User: What surface does this nanobody cover on its target, a type II toxin-antitoxin HicA family toxin from Verrucomicrobiota?

Target: MPKPKKPQDVLKILRDHDPRFEIFTKRGKGSERMIYHPNINGRSQCFPLTFHKGHDIGKGMLKAIIRRFDLPDHIFD

Starting nanobody: QVQLVESGGGSVQAGGSLRLSCAASGVTDGIVGMGWFRQAPGKQREFVAAILIVLQRTYYADSVKGRFTITRDNAKNTMYLQMDSLKPEDTAVYYCNAAVVYGDDNEENYWGQGTQVTVSS

In silico complex, binder last:
Amino acid sequence: MPKPKKPQDVLKILRDHDPRFEIFTKRGKGSERMIYHPNINGRSQCFPLTFHKGHDIGKGMLKAIIRRFDLPDHIFD
Amino acid sequence: QVQLVESGGGSVQAGGSLRLSCAASGVTDGIVGMGWFRQAPGKQREFVAAILIVLQRTYYADSVKGRFTITRDNAKNTMYLQMDSLKPEDTAVYYCNAAVVYGDDNEENYWGQGTQVTVSS
């Protein structure tokens, strides 16, 4: 079961798994971030990562990331 | 709300070159990334190349790395795929793709109609 994680840890885990993952800030706005992958099962995928600076990414959001990008179930354990 | 139009496909001998274009129109300010996928008869659609717009980071499938180059003209909302050293294995319909995010959670993919590339031995 994944526990809450810092955004930088999520990025590192994703990039270690697949170097094509990228997390970035859309259009220079505050703390709004995006996860991008150019190819998940024959299409590109994005996930808007809406959270406040200094807060961990919660279990529910980690599971949603796993589903959106078809990741191994235990990738964030 | 995004329209993608491919052009530049055709027939060429092995070792030749082609340049594909993908023009984006409509509500384009939500485009996050653009890319090329291809599909040969009887095969699943496969990734070719992509560009992440904000960072201008490029991605390539291993089978095309070093031979294909993806670029984007920001002023024209147009993406290009320069295909050099073409092989018969590159024969496919090439589709332009755009990953689009509107607002806070509305994510969509848009596709062009496809353009045929045929590479003869």

Reply: It covers a face of strands, including target E22, F24, Y36 and C46, and neighbouring loops bearing R20, P38, R43 and S44. All structures and binding effects here are computed, not measured. Numbering is sequential along each chain, not an antibody scheme. Substituted residues are always the binder's, and those they contact are the target's.

User: The first round changes CDR2: A to L at position 50 and Y to I at position 59. A50 grazes Y36 and P38; Y59 packs against both and R20, and hydrogen-bonds to R20's backbone. What happens to binding?

Reply: Predicted binding becomes far weaker, with no reliable pose. Losing the tyrosine's ring and hydroxyl may be responsible, or leucine may crowd position 50.

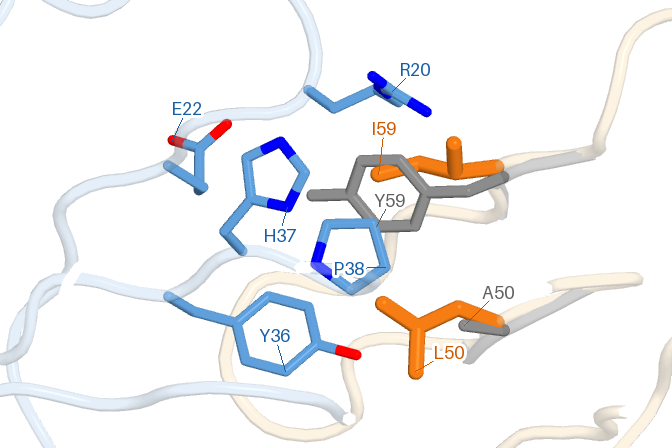
Y to I at position 59 and A to L at position 50, overlaid on the earlier pose near R20, Y36 and P38, with old side chains gray, new ones orange and target residues blue. These views use one predicted model apiece and draw its polar contacts as dashes; the discussion ignores those that don't recur across predictions.

User: How would you classify I to R at position 51 with N to Y at position 109? I51 skims Y36; N109, in CDR3, rests against R43 and hydrogen-bonds to S44's side chain and backbone.

Reply: Strongly affinity-reducing in the prediction, with no convincing placement. Tyrosine probably cannot reproduce asparagine's short-range bonds, though the new charge could also hurt.

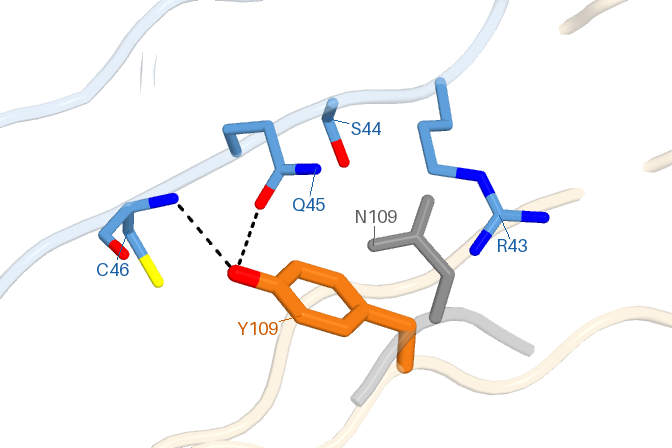
N to Y at position 109, near target R43 and S44.

User: Do V to A at position 32 and N to A at position 97 help or hurt? V32, in CDR1, contacts F24 and C46; N97 hydrogen-bonds to S44.

Reply: They're a major predicted liability, leaving the pose uncertain. The alanines remove both hydrophobic bulk and a bonding group, and either might matter.

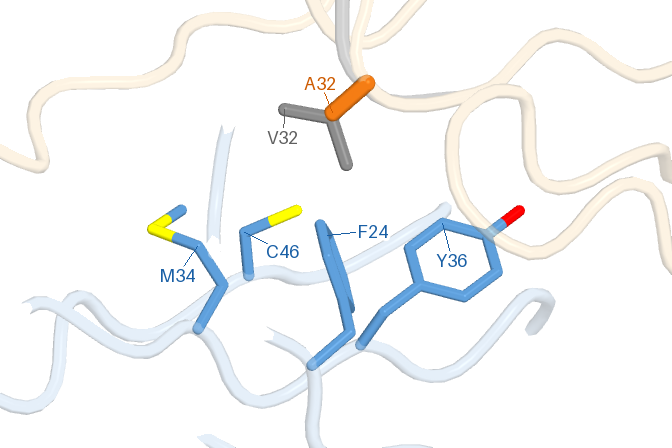
V to A at position 32, overlaid on the earlier pose near target F24 and C46.

User: Do A to K at position 50 and Y to E at position 59, at the Y36 and P38 patch, undermine the working design?

Reply: Yes, severely in the model, which finds no dependable pose. Two charges probably suit these target rings poorly.

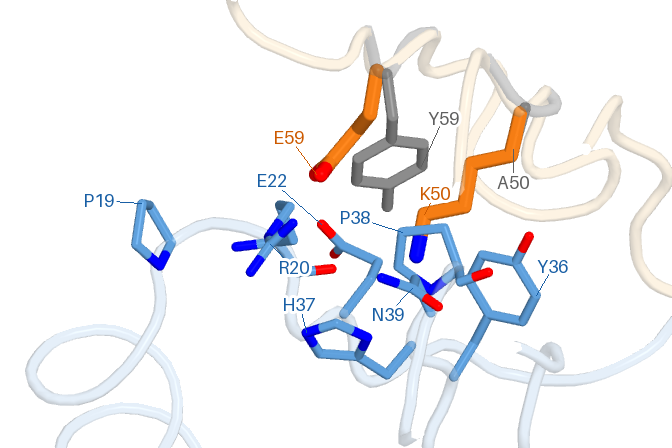
Y to E at position 59 and A to K at position 50, overlaid on the earlier pose near target R20, Y36 and P38.

User: What follows from I to L at position 51 and L to S at position 55? I51 brushes Y36, while L55 lies against E22 and F24.

Reply: Computed binding becomes much weaker, without a trustworthy pose. Serine may leave F24 poorly covered, but the substitution at 51 could contribute.

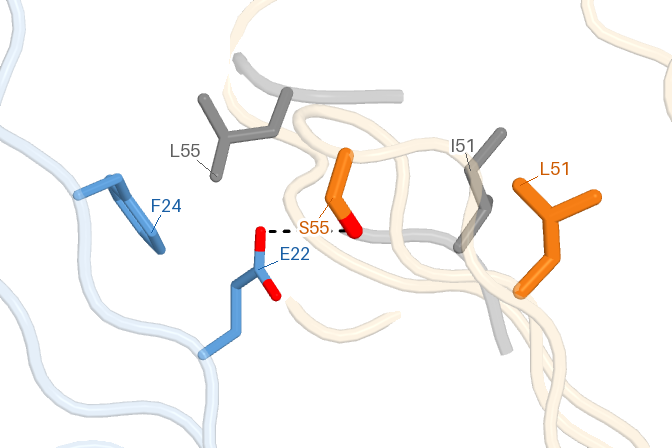
L to S at position 55 and I to L at position 51, with target E22 and F24.

User: How do you class Y to L at position 59 with N to S at position 97? The originals hydrogen-bond to R20 and S44, respectively.

Reply: As sharply affinity-reducing in the model, with no clear docking. Leucine lacks the ring and hydroxyl, and serine may be too short to reach S44.

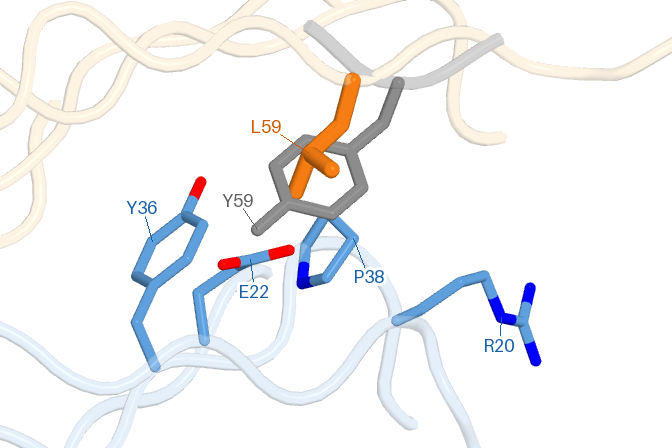
Y to L at position 59, near target R20, Y36 and P38.

User: Are V to M at position 32 and G to V at position 33 an improvement or a liability? V32 meets F24 and C46; G33 just reaches Y36.

Reply: A large predicted liability, with the pose unresolved. Both add bulk where CDR1 may have little room.

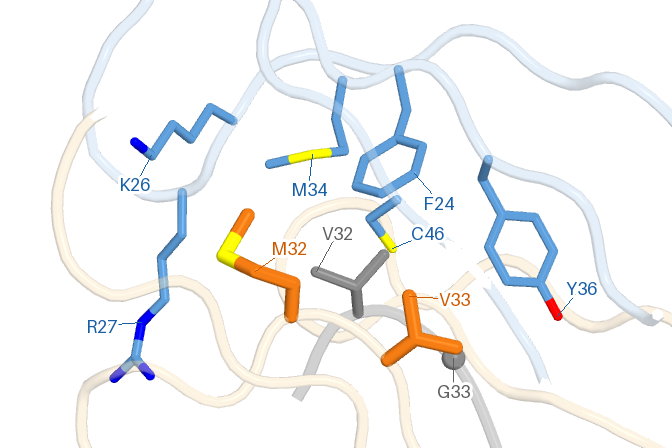
V to M at position 32 and G to V at position 33, near target F24, M34 and Y36.

User: Do L to K at position 52 and D to M at position 105 undercut the working design? L52 nestles against E22, F24 and Y36; D105 grazes P48.

Reply: Yes, heavily in the prediction, and no credible pose emerges. Lysine's charge may be unwelcome beside two aromatic rings, even with E22 nearby.

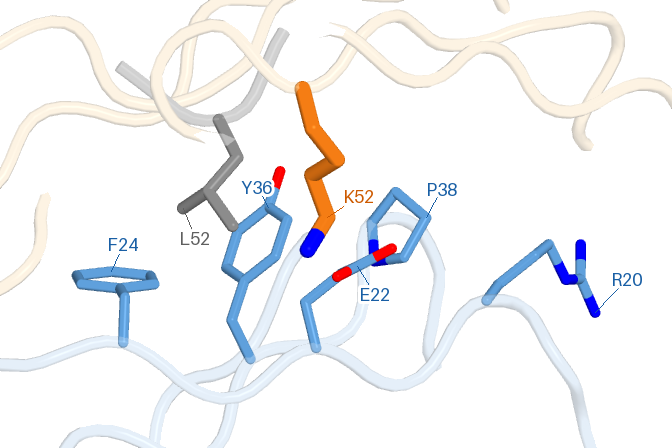
L to K at position 52, near target E22, F24 and Y36.

User: What is the effect of V to L at position 32 and G to Q at position 103? V32 touches F24 and C46; G103 has no lasting contact.

Reply: Predicted binding becomes weaker. L32 keeps those partners and adds K26 and M34, binder Y59 gains a hydrogen bond to E22, and Q103 makes no stable contact. These contacts don't explain the decline.

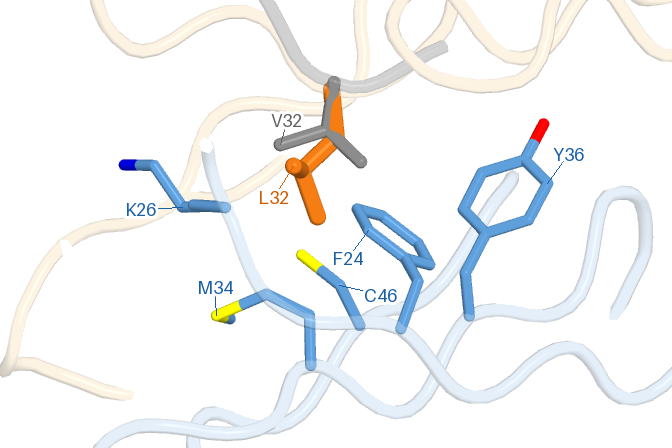
V to L at position 32, near target F24, K26, M34 and C46.

User: How would you classify A to E at position 99 with E to V at position 107? A99 skims Y36, S44 and C46; E107 forms a salt bridge with R43.

Reply: Roughly neutral in the prediction. E99 hydrogen-bonds to S44 and C46's backbone, and V107 packs against C46 and P48. The salt bridge goes, as do C46's contacts with binder V32 and V101, so gains and losses may cancel. The starting sequence remains the working design.

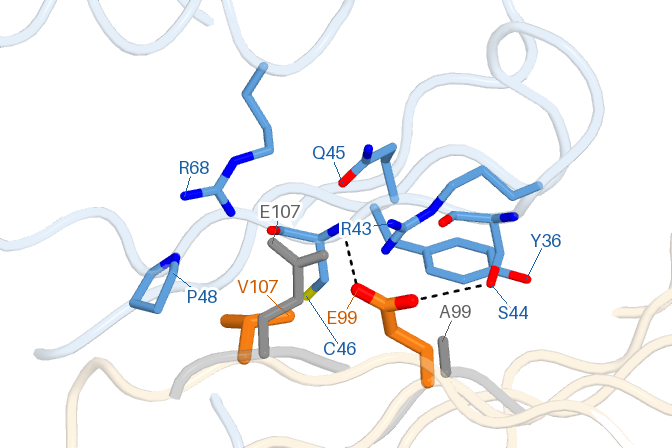
A to E at position 99 and E to V at position 107, near target R43, S44, C46 and P48.

User: Do D to E at position 29 and R to K at position 57 improve binding? D29 has no regular partner; R57 salt-bridges E22 near positively charged R15.

Reply: No, they're a predicted liability. E29 stays unengaged and K57 keeps the bridge, but binder Y59 trades packing on R20 for E22. Arginine's shape may matter beyond its charge.

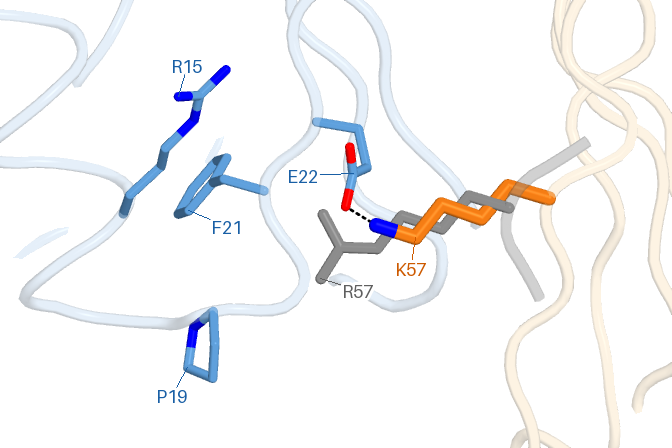
R to K at position 57, near target R15 and E22.

User: Do Q to A at position 56 and D to Y at position 105 undermine the working design? Q56 has no steady partner, and D105 only brushes P48.

Reply: No, they build on it in the prediction, and this becomes the working design. A56 makes no stable contact, Y105 grazes P48 and T50, and binder V32 leaves C46. A ring may suit proline better than a charge does, but such faint contacts explain little.

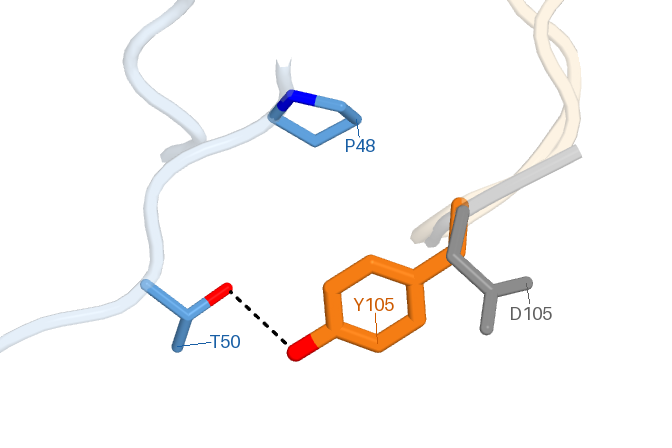
D to Y at position 105, near target P48 and T50.

User: What comes of R to E at position 57 and D to S at position 104? R57 pairs with E22; D104 sits near the similarly charged target E32.

Reply: Modelled binding becomes far weaker. Neither new residue holds a contact, and the pose shifts, separating binder F37 from N39, F47 from P38 and L52 from F24. Repulsion between E57 and E22 is a likely cause.

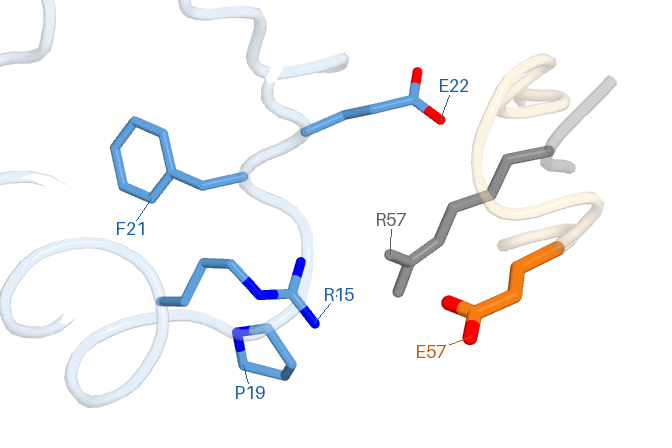
R to E at position 57, near target R15 and E22.

User: How do you class Y to D at position 59 with V to I at position 101? Y59 covers R20, Y36 and P38; V101 contacts M34 and C46, and its backbone hydrogen-bonds to K26.

Reply: Strongly affinity-reducing as computed, with no reliable pose. Aspartate probably cannot replace the ring's packing, while isoleucine's share is unknown.

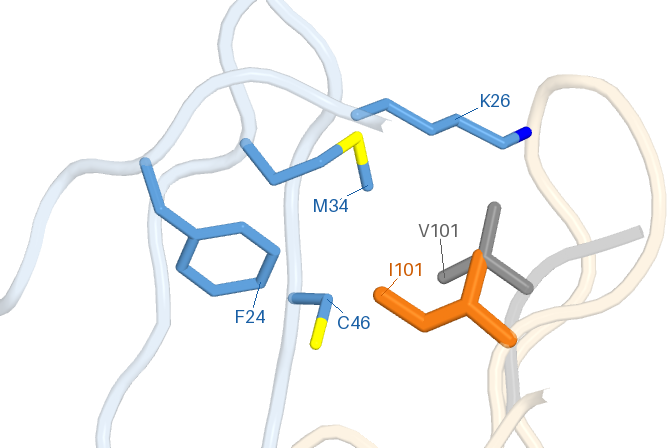
V to I at position 101, near target K26, M34 and C46.

User: Do A to L at position 99 and D to G at position 104 help or hurt? A99 lightly touches Y36, S44 and C46; D104 lies near target E32.

Reply: They improve predicted binding and join the working design. L99 packs against Y36, S44, Q45 and C46, while binder V101 leaves C46 and G104 has no steady partner. Filling a gap and removing repulsion could both contribute.

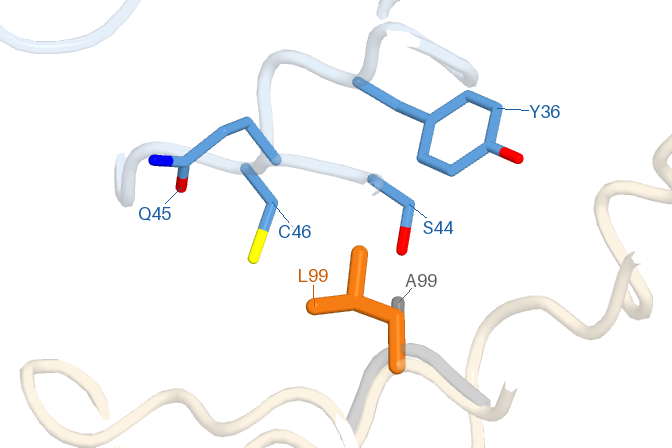
A to L at position 99, near target Y36, S44, Q45 and C46.

User: Do V to A at position 54 and E to S at position 107 erode the working design? V54 rests on F24; E107 now contacts C46 and salt-bridges R68.

Reply: No, they strengthen it in the model and are carried forward. A54 still meets F24, S107 only skims C46 and R68, and binder Y105 gains packing against target F47. Smaller side chains may let the loops settle, offsetting the lost bridge.

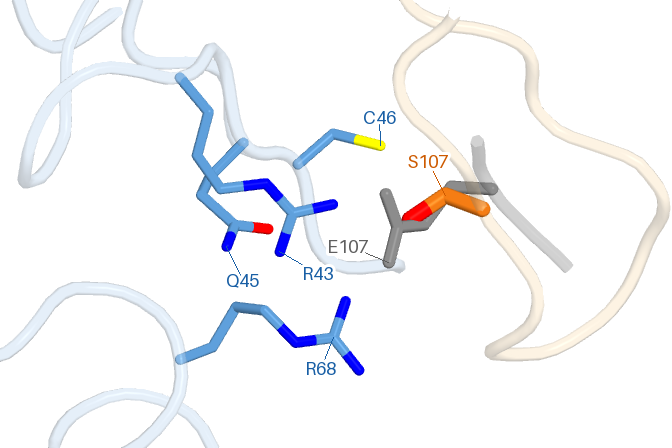
E to S at position 107, near target C46 and R68.

User: What consequence do L to M at position 52 and Y to F at position 59 have? L52 contacts E22, F24 and Y36; Y59 hydrogen-bonds to R20's backbone.

Reply: Predicted binding becomes weaker. Both keep their packing partners and F59 adds E22, but the hydrogen bond disappears and binder L55 leaves E22. The hydroxyl may matter, though methionine could share responsibility.

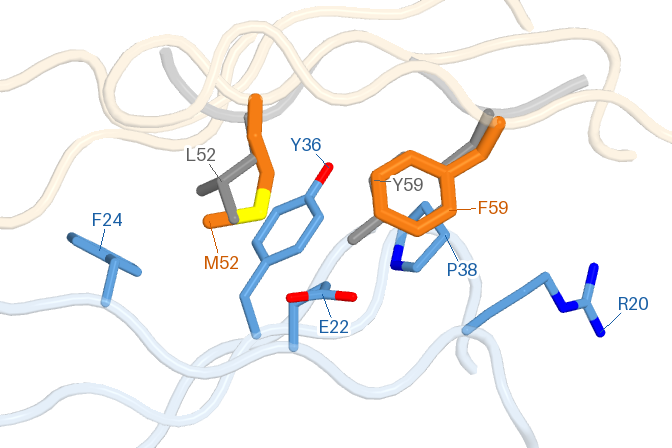
Y to F at position 59 and L to M at position 52, near target R20, E22, F24 and Y36.

User: How would you classify V to Y at position 32 with R to F at position 57? V32 touches F24; R57 salt-bridges E22 and hydrogen-bonds to P19's backbone.

Reply: Greatly affinity-reducing in the prediction. Y32 adds K26 and M34, but F57 merely packs against E22, and binder Y60 loses its backbone hydrogen bond to R20. The lost polar bonds probably outweigh the extra packing.

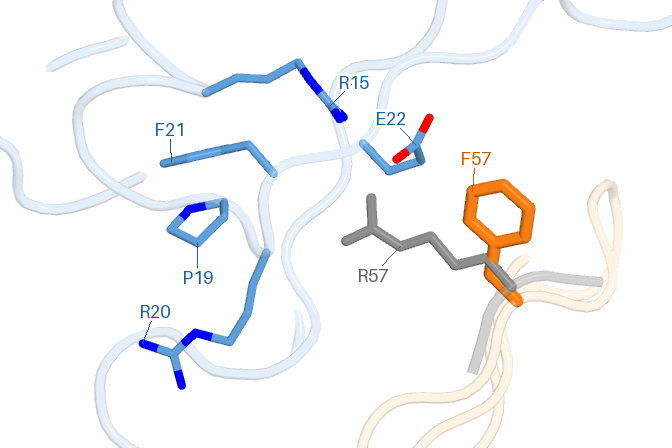
R to F at position 57, near target P19, R20 and E22.

User: Are L to V at position 52 and N to Q at position 109 a gain or a liability? L52 spans E22, F24 and Y36; N109 bonds to S44's side chain and backbone.

Reply: A large predicted liability. V52 misses E22, and Q109 keeps R43 but bonds only to S44's backbone. Binder A54 also leaves F24, and Y59 leaves Y36. Side-chain length appears important at one or both positions.

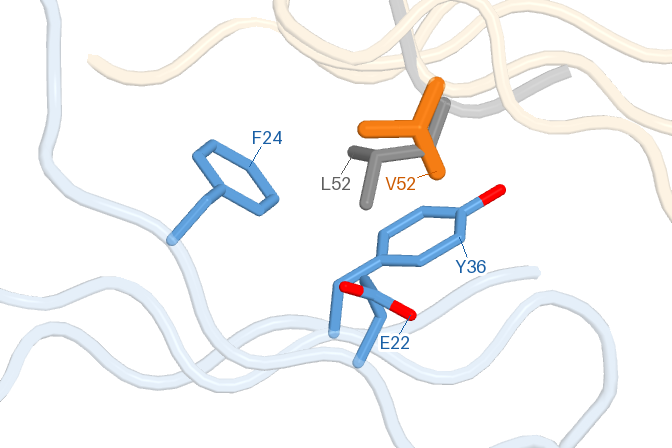
L to V at position 52, near target E22, F24 and Y36.

User: Which design is best overall, and what does this target want?

Reply: The working design with A54, A56, L99, G104, Y105 and S107, which has a confidently modelled interface and far better predicted binding than the start.

Final nanobody: QVQLVESGGGSVQAGGSLRLSCAASGVTDGIVGMGWFRQAPGKQREFVAAILIALARTYYADSVKGRFTITRDNAKNTMYLQMDSLKPEDTAVYYCNALVVYGGYNSENYWGQGTQVTVSS

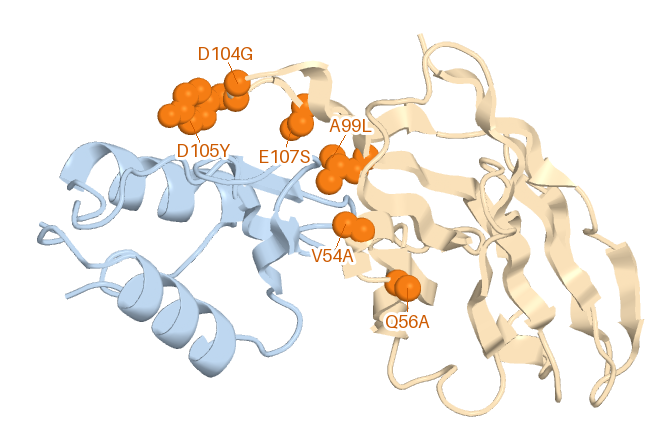
The final complex, with the target pale blue, the binder pale orange and side chains differing from the start as orange spheres.

Substitutions came in pairs, so individual credit is inferred. The predictions favor aliphatic cover for target F24 and Y36, from binder V32, L52, L55 and L99. They favor binder R57 opposite E22, and Y59 offering a ring to Y36 and P38 and a hydrogen bond to R20. Binder N97 and N109 supply short amides for S44, while framework F37, R45, F47 and W111 hold the target loop from P38 to R43.

At the edges, they favor small residues at binder positions 54, 56, 104 and 107, and tyrosine at 105 against target F47 and P48. They argue against charges on the aromatic patch, an acid facing E22, extra bulk at binder position 32, and even conservative replacements at 52, 57, 59 and 109.